# Design review: a minibinder against a guanylate cyclase domain-containing protein

The target was a guanylate cyclase domain-containing protein from Thermomonosporaceae, or possibly one domain of it.

Target sequence: MSDQPVHRSILVIDIEGSTAAGRTNPIRRELRSRVYDMLAGAMEYSGIDYRWCDPFEDRGDGVLILMHPVDELPKTLLLSRLVPKLAHQLVEYNGSLPATERTRRGLRLRAAVHAGEVHRDGKGCFGEAVDLACRLLDAPKLKQCLRDNPSPMVLVVSEEFYWAIVRHGYEGICPTTYHPGLKVSLGGRRSQGYVHVPSVLRLTAALQDHVA

Starting binder sequence: SPSSETGYLMFMAALRAQEILKEMKEGPTQELIDELRAIYNQFKDIPPSQSGLTAEQKELMLKAIRQNEEKVRRRQ

This is the structural model for those sequences.
Amino acid sequence: MSDQPVHRSILVIDIEGSTAAGRTNPIRRELRSRVYDMLAGAMEYSGIDYRWCDPFEDRGDGVLILMHPVDELPKTLLLSRLVPKLAHQLVEYNGSLPATERTRRGLRLRAAVHAGEVHRDGKGCFGEAVDLACRLLDAPKLKQCLRDNPSPMVLVVSEEFYWAIVRHGYEGICPTTYHPGLKVSLGGRRSQGYVHVPSVLRLTAALQDHVA
Amino acid sequence: SPSSETGYLMFMAALRAQEILKEMKEGPTQELIDELRAIYNQFKDIPPSQSGLTAEQKELMLKAIRQNEEKVRRRQ
């Protein structure tokens, strides 16, 4: 028996406009299914085995993913492979839709990434780390950033995740694309998130490689 | 504020260009070359501040087009 917290990397995702007019329950069901399919593909692309994750926690119009602290799953993979691949899949899916269907069936996501101690009780997960990830995900500034951006995805990382991972500039992670100032409060403590629009565009590198 | 229409169109075109380049590594076809050229032509005269397509990217795209046309010509 263990009542002890466990360390997890946390990815939480919500679908933009899930309750918007014109998104009937069958459409919402389809969009949910597509998000799970995209996550499966992004996990495979990233080399992330599901055995290194707790069972995904469905949030209705979103999902909460807890990833184990194993060497095969360094935190950098979340930002360097998983999130960019997910963003790319969203662009491909939206581009496949007729223009007349994009409002009703288009997928746009907010995502939050944090890492910390969580509790699991067989029913779900809880703790301040989960609360912070969800608070960042729900921040009005994050919702506005997505509305104002042509990309179908916006990401916020916790200040802790920024300082531990992002600022070091590991391969595939560009610190200057992570912007501070998304402020939240949890339990009387102030915190901030860094907002990033995942880049699916590697055009210069692809061109250089092709013509070399 | 809503997304720029030009910005979105260029974002989607850039993604398609990347896919075309990947496919042409497997074997260039005139269809793929024509599609890449159409992308180039759509945005070649739009300033980078509006399109997001830099002068370097435009030059590299044109070079890629020319190289692949030469490969197709030699196979004939």

Every structure and every effect on binding described here was computed, not measured.

## 1. K63I

K63I, in the binder's third helix, left predicted affinity about the same, and the starting design remained the template. Neither the charged lysine version nor the hydrophobic isoleucine version could be placed reliably on the target.

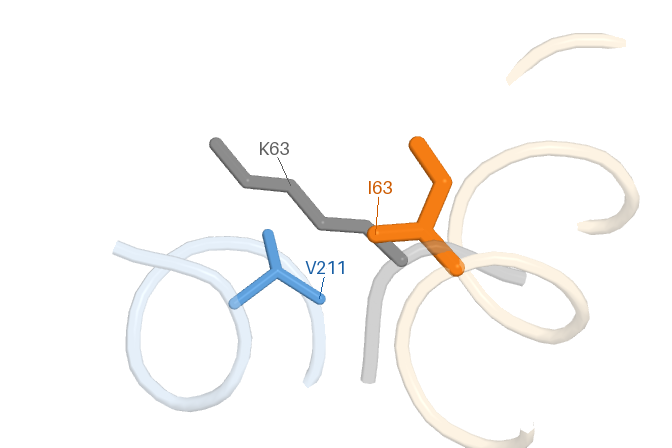
K63I near target Val211, with the old side chain in gray, the new one in orange and the target in blue. These views use one predicted model apiece and draw its polar contacts as dashes; the text goes by what most predictions agree on, which may be fewer bonds.

## 2. L21E

L21E, in helix 1, was predicted to weaken binding and was dropped. It replaced a hydrophobic side chain with an acid, but with both poses uncertain, no contact could be blamed.

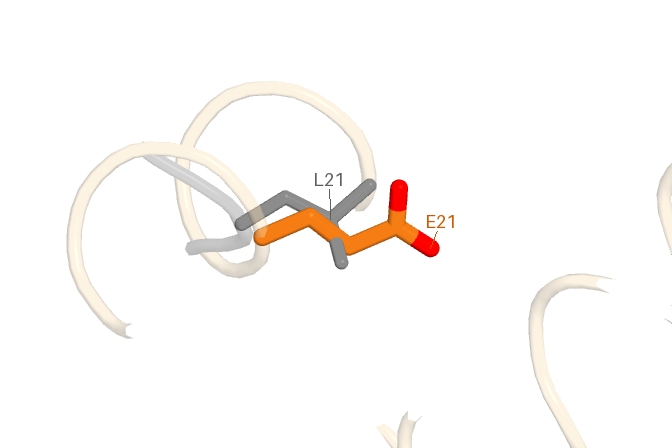
L21E, with the old binder laid onto the new pose and no target residue close enough to draw.

## 3. A64Q

Predicted affinity fell with A64Q, so the template stood. Helix 3 gained a longer, polar side chain, while the binding mode stayed unresolved.

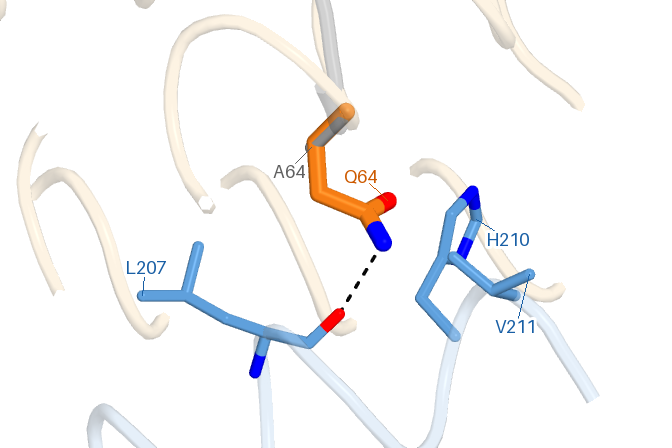
A64Q in overlay, beside target Leu207, His210 and Val211.

## 4. Q18F

Q18F lowered predicted affinity and was not kept. Exchanging an amide for an aromatic ring on helix 1 produced no dependable contacts to interpret.

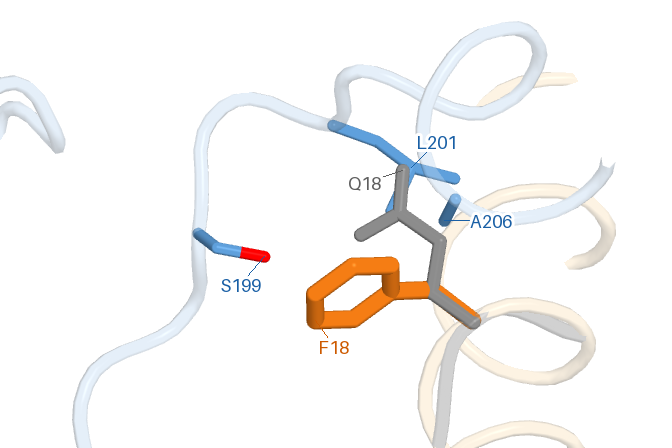
Q18F in overlay, with target Ser199, Leu201 and Ala206.

## 5. M12Q, Q18F, L36I and A64I

This variant combined M12Q and Q18F in helix 1, L36I in helix 2 and A64I in helix 3, and was predicted to weaken binding. Its placement was uncertain, the individual effects could not be separated, and all were discarded.

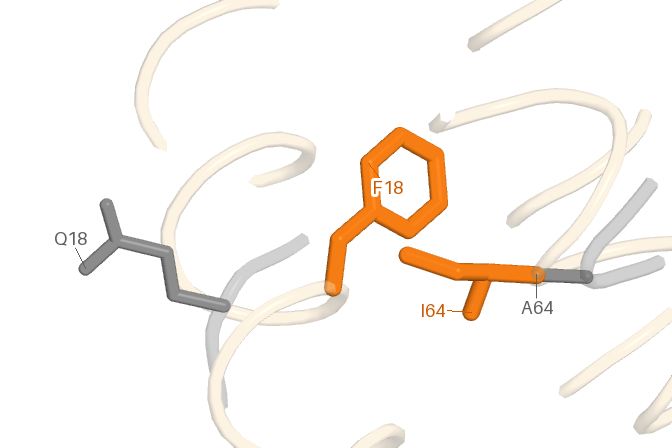
Q18F and A64I in overlay, with no target residue within drawing range.

## 6. M61R

With M61R, in helix 3, predicted affinity fell and the template kept its methionine. The edit put a positive charge at a nonpolar position, but no reliable pose showed why that was unfavorable.

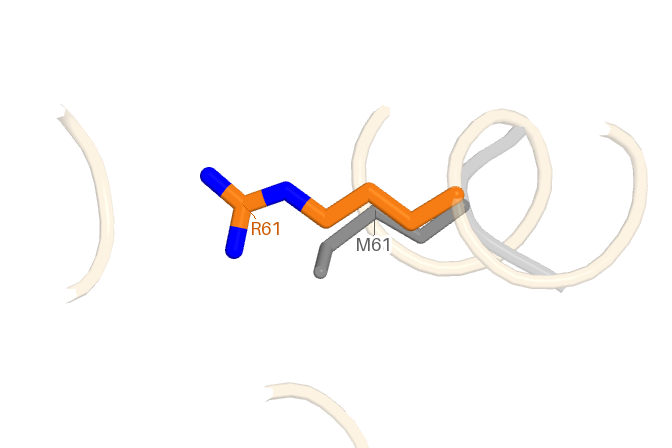
M61R in overlay, with no target residue near enough to show.

## 7. S1N, L15M, L21H and K63W

Together, S1N at the N-terminus, L15M and L21H in helix 1, and K63W in helix 3 were predicted to weaken binding, and none was retained. Like L21E, this variant removed binder Leu21, although the accompanying edits and unsettled pose left the cause open.

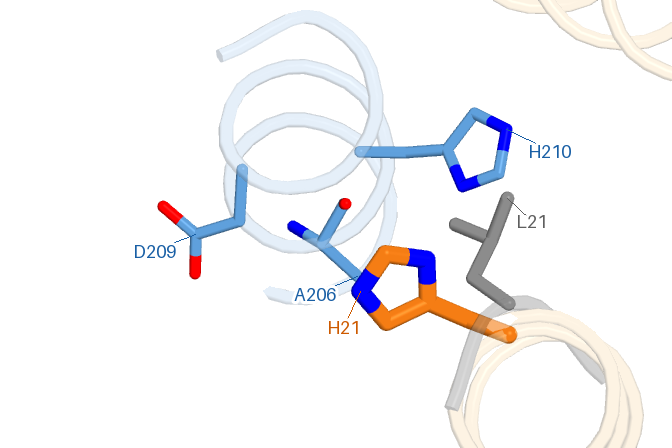
L21H in overlay, near target Ala206, Asp209 and His210.

## 8. S3A, E19D, E56Y and A64L

Predicted affinity fell when S3A in the N-terminal loop was combined with E19D in helix 1 and E56Y and A64L in helix 3. The set added hydrophobic character without yielding a well-defined complex, and was left behind.

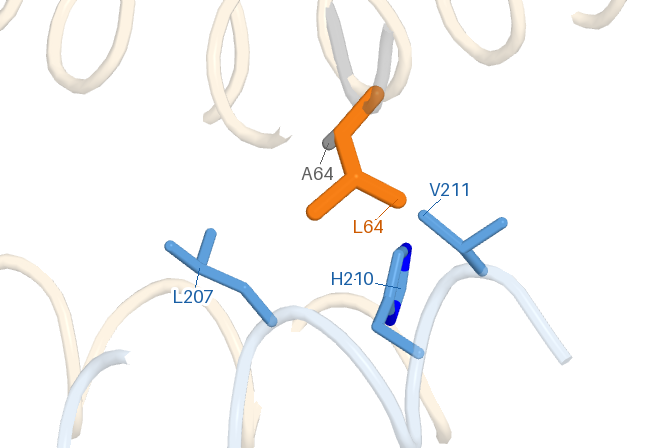
A64L in overlay, alongside target Leu207, His210 and Val211.

## 9. N68R

N68R, in helix 3, was predicted to weaken binding, leaving the starting design as the template. A short amide became a long cation, with no trustworthy contacts to explain the loss.

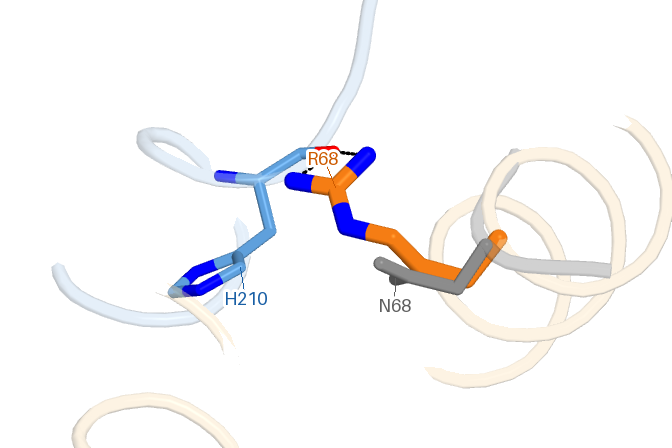
N68R in overlay, next to target His210.

## 10. L9T, F11E, S51A and A55P

With the loop edits L9T and S51A, F11E in helix 1 and A55P in helix 3, predicted affinity rose sharply. This variant became the template and was the first with a credible bound pose.

Binder Glu11 hydrogen-bonded to target His196 and to both the side chain and backbone of target Ser199, against which it also packed. A carboxylate can accept hydrogen bonds that phenylalanine's ring cannot, so it may have helped fix helix 1 in place. Binder Thr9 rested against target loop residues Glu171 and Gly172. Binder Ala51 only grazed target Tyr45 and His88, and Pro55 had no lasting contact with the target. F11E offered the clearest chemical explanation, but the gain belonged to the set as a whole.

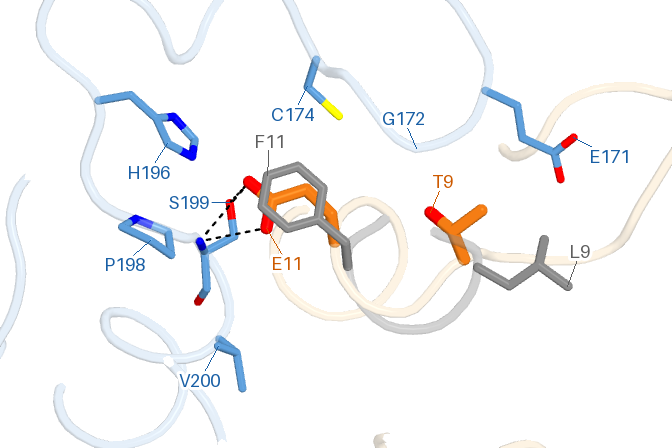
F11E and L9T in overlay, among target residues including Glu171, Gly172, His196 and Ser199.

## 11. E11P

E11P was predicted to weaken binding and was rejected. Proline kept none of the glutamate's contacts with target His196 and Ser199, and binder Gln18 also lost its hydrogen bond to the target Ser199 backbone. This supported an anchoring role for binder Glu11, although proline, which lacks a backbone NH, may also have disturbed helix 1.

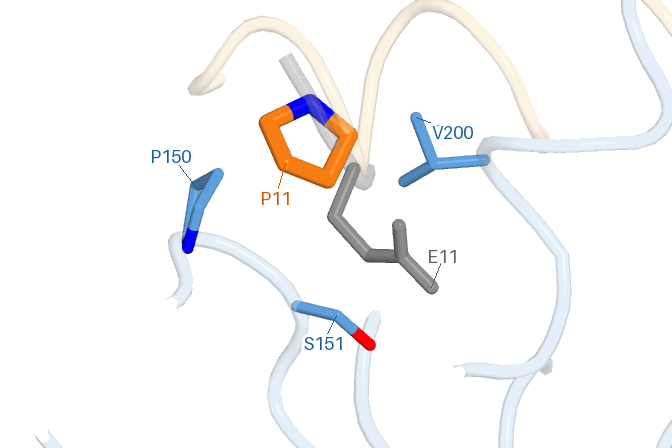
E11P in overlay, with target Pro150, Ser151 and Val200.

## 12. Q18L

Q18L, in helix 1, was predicted to strengthen binding and entered the template. The glutamine had hydrogen-bonded to the backbone of target Ser199 and lain against target Arg202 and Leu203. Leucine gave up the bond and packed against all of these residues. Elsewhere, binder Thr54 met target Glu92, while hydrogen bonds disappeared between binder Glu11 and target His196, and between the binder's Leu21 backbone and target His210.

Nonpolar packing against the target's Leu203 and the aliphatic stem of its Arg202 probably outweighed the lost bonds. Hydrophobicity alone was no guarantee: Q18F had lowered predicted affinity, perhaps because of its shape or because that earlier template lacked a settled pose.

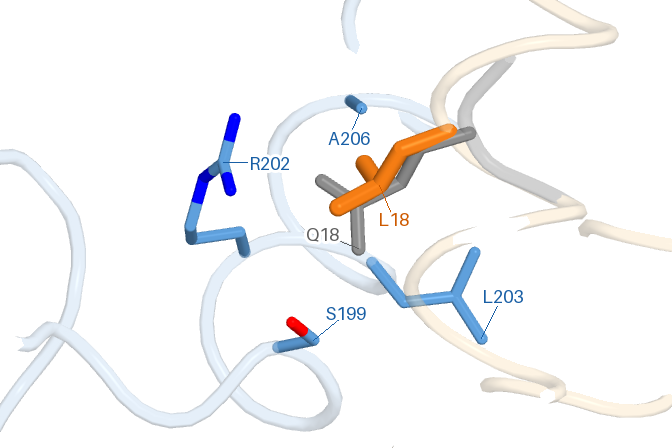
Q18L beside target Ser199, Arg202, Leu203 and Ala206.

## 13. L21S, P48Y, K63M and Q67L

Combining L21S in helix 1, P48Y in a loop, and K63M and Q67L in helix 3 made predicted affinity fall steeply. The template was unchanged.

Binder Leu21 had nestled against target Ala206, Leu207 and His210, whereas serine offered only a hydrogen bond from its backbone to that histidine. Binder Gln67 had packed against target Val211 and bonded to its backbone, whereas leucine merely brushed it and His210. Binder Met63 preserved the lysine's contact with target Val211, and binder Tyr48 kept its backbone bond to target Lys85 while reaching target His88 and Glu92.

New packing by binder Met10, Met24 and Glu56, against target His88, His210 and Thr204 respectively, did not compensate. Losing the hydrophobic contact of binder Leu21 was a plausible cause, but L21S was not tested alone.

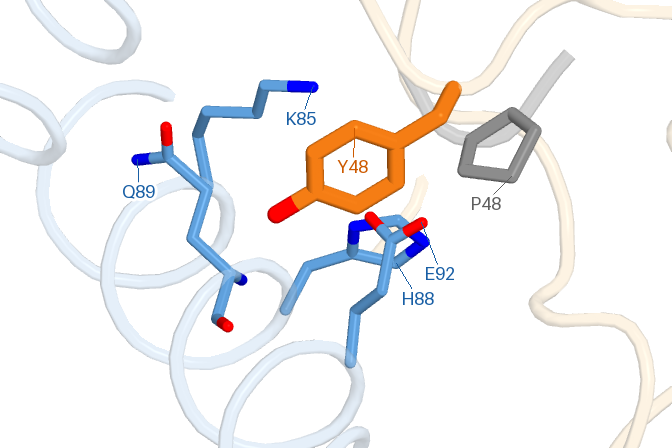
P48Y with target Lys85, His88, Gln89 and Glu92.

## 14. Q67V

Q67V, in helix 3, left predicted affinity essentially level and was not adopted. Valine lost the glutamine's hydrogen bond and packing with target Val211, while binder Glu56 gained contact with target Thr204. The Gln67 contacts therefore seemed dispensable or easily offset, making their loss a less likely explanation for variant 13.

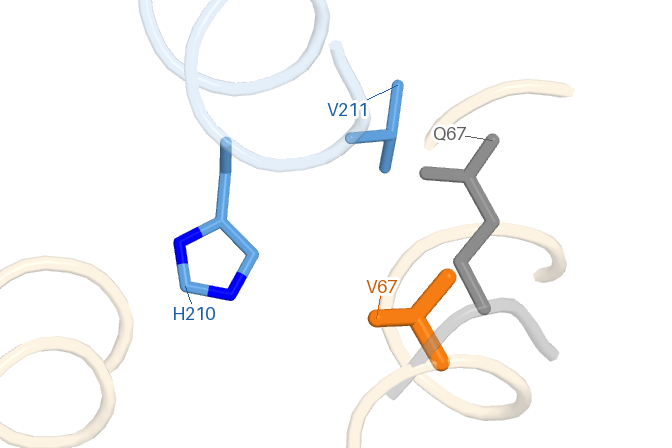
Q67V near target His210 and Val211.

## 15. L15F

Predicted affinity rose with L15F, in helix 1, and the edit joined the template. Both side chains lay against target Cys174 and Thr177, so the broader aromatic ring may simply have covered that patch more fully. Binder Glu11 also gained a hydrogen bond to the backbone of target Val200, which could have contributed, while binder Thr54 lost touch with target Glu92.

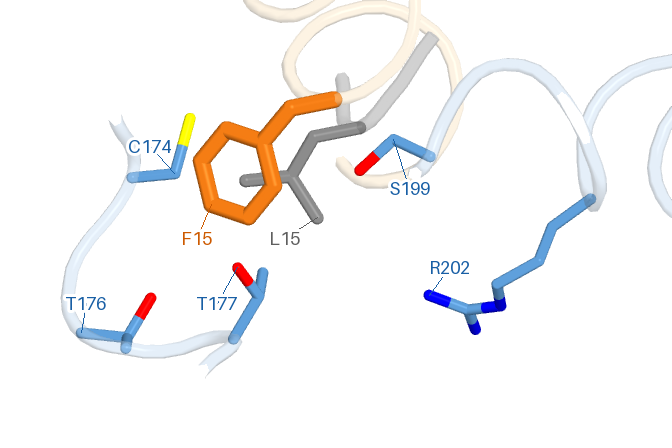
L15F among target Cys174, Thr176, Thr177, Ser199 and Arg202.

## 16. L60S

L60S, in helix 3, was predicted to weaken binding severely and was discarded. The leucine had packed against target Leu207 and Gln208; with a small, polar serine there, the binder could no longer be placed with confidence. Such a large effect from one edit suggested that Leu60 was a hydrophobic anchor, though it may also have supported the binder's fold.

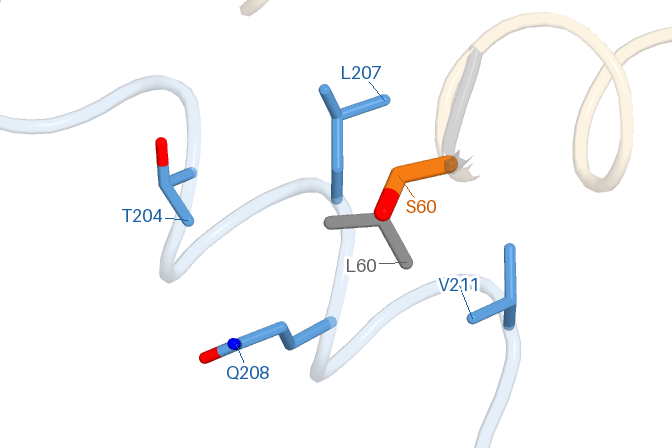
L60S laid onto the template's pose, with target Thr204, Leu207, Gln208 and Val211.

## The best design

Variant 15 was the best overall, carrying L9T, F11E, L15F, Q18L, S51A and A55P. It had a confidently modelled interface and was predicted to bind far more strongly than the starting design.

Final binder sequence: SPSSETGYTMEMAAFRALEILKEMKEGPTQELIDELRAIYNQFKDIPPSQAGLTPEQKELMLKAIRQNEEKVRRRQ

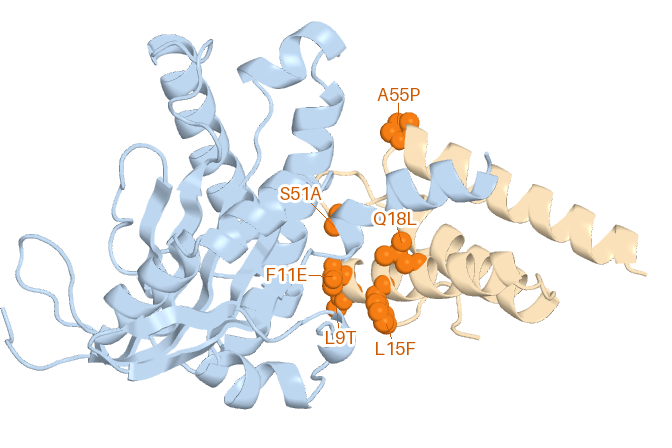
The final complex, with the target in pale blue, the binder in pale orange and side chains that differ from the start as orange spheres.

## What the predictions favored

The predictions favored hydrophobic packing along the target's helical stretch from Ser199 to Val211, with leucines at binder positions 18 and 60 and, less certainly, 21. They also favored phenylalanine over leucine at binder position 15, facing target Cys174 and Thr177, and a hydrogen-bond acceptor such as glutamate at position 11, facing target Ser199 and Val200.

Other contacts were not probed individually in the bound pose. Binder Met10 lay against target Tyr45, Pro84, Lys85, His88 and Val200, binder Met61 met target Leu207, and binder Lys25 formed a salt bridge with target Asp209. Binder position 67 tolerated valine. The changes to avoid were proline at binder position 11 and a small polar side chain at position 60, and probably also at 21.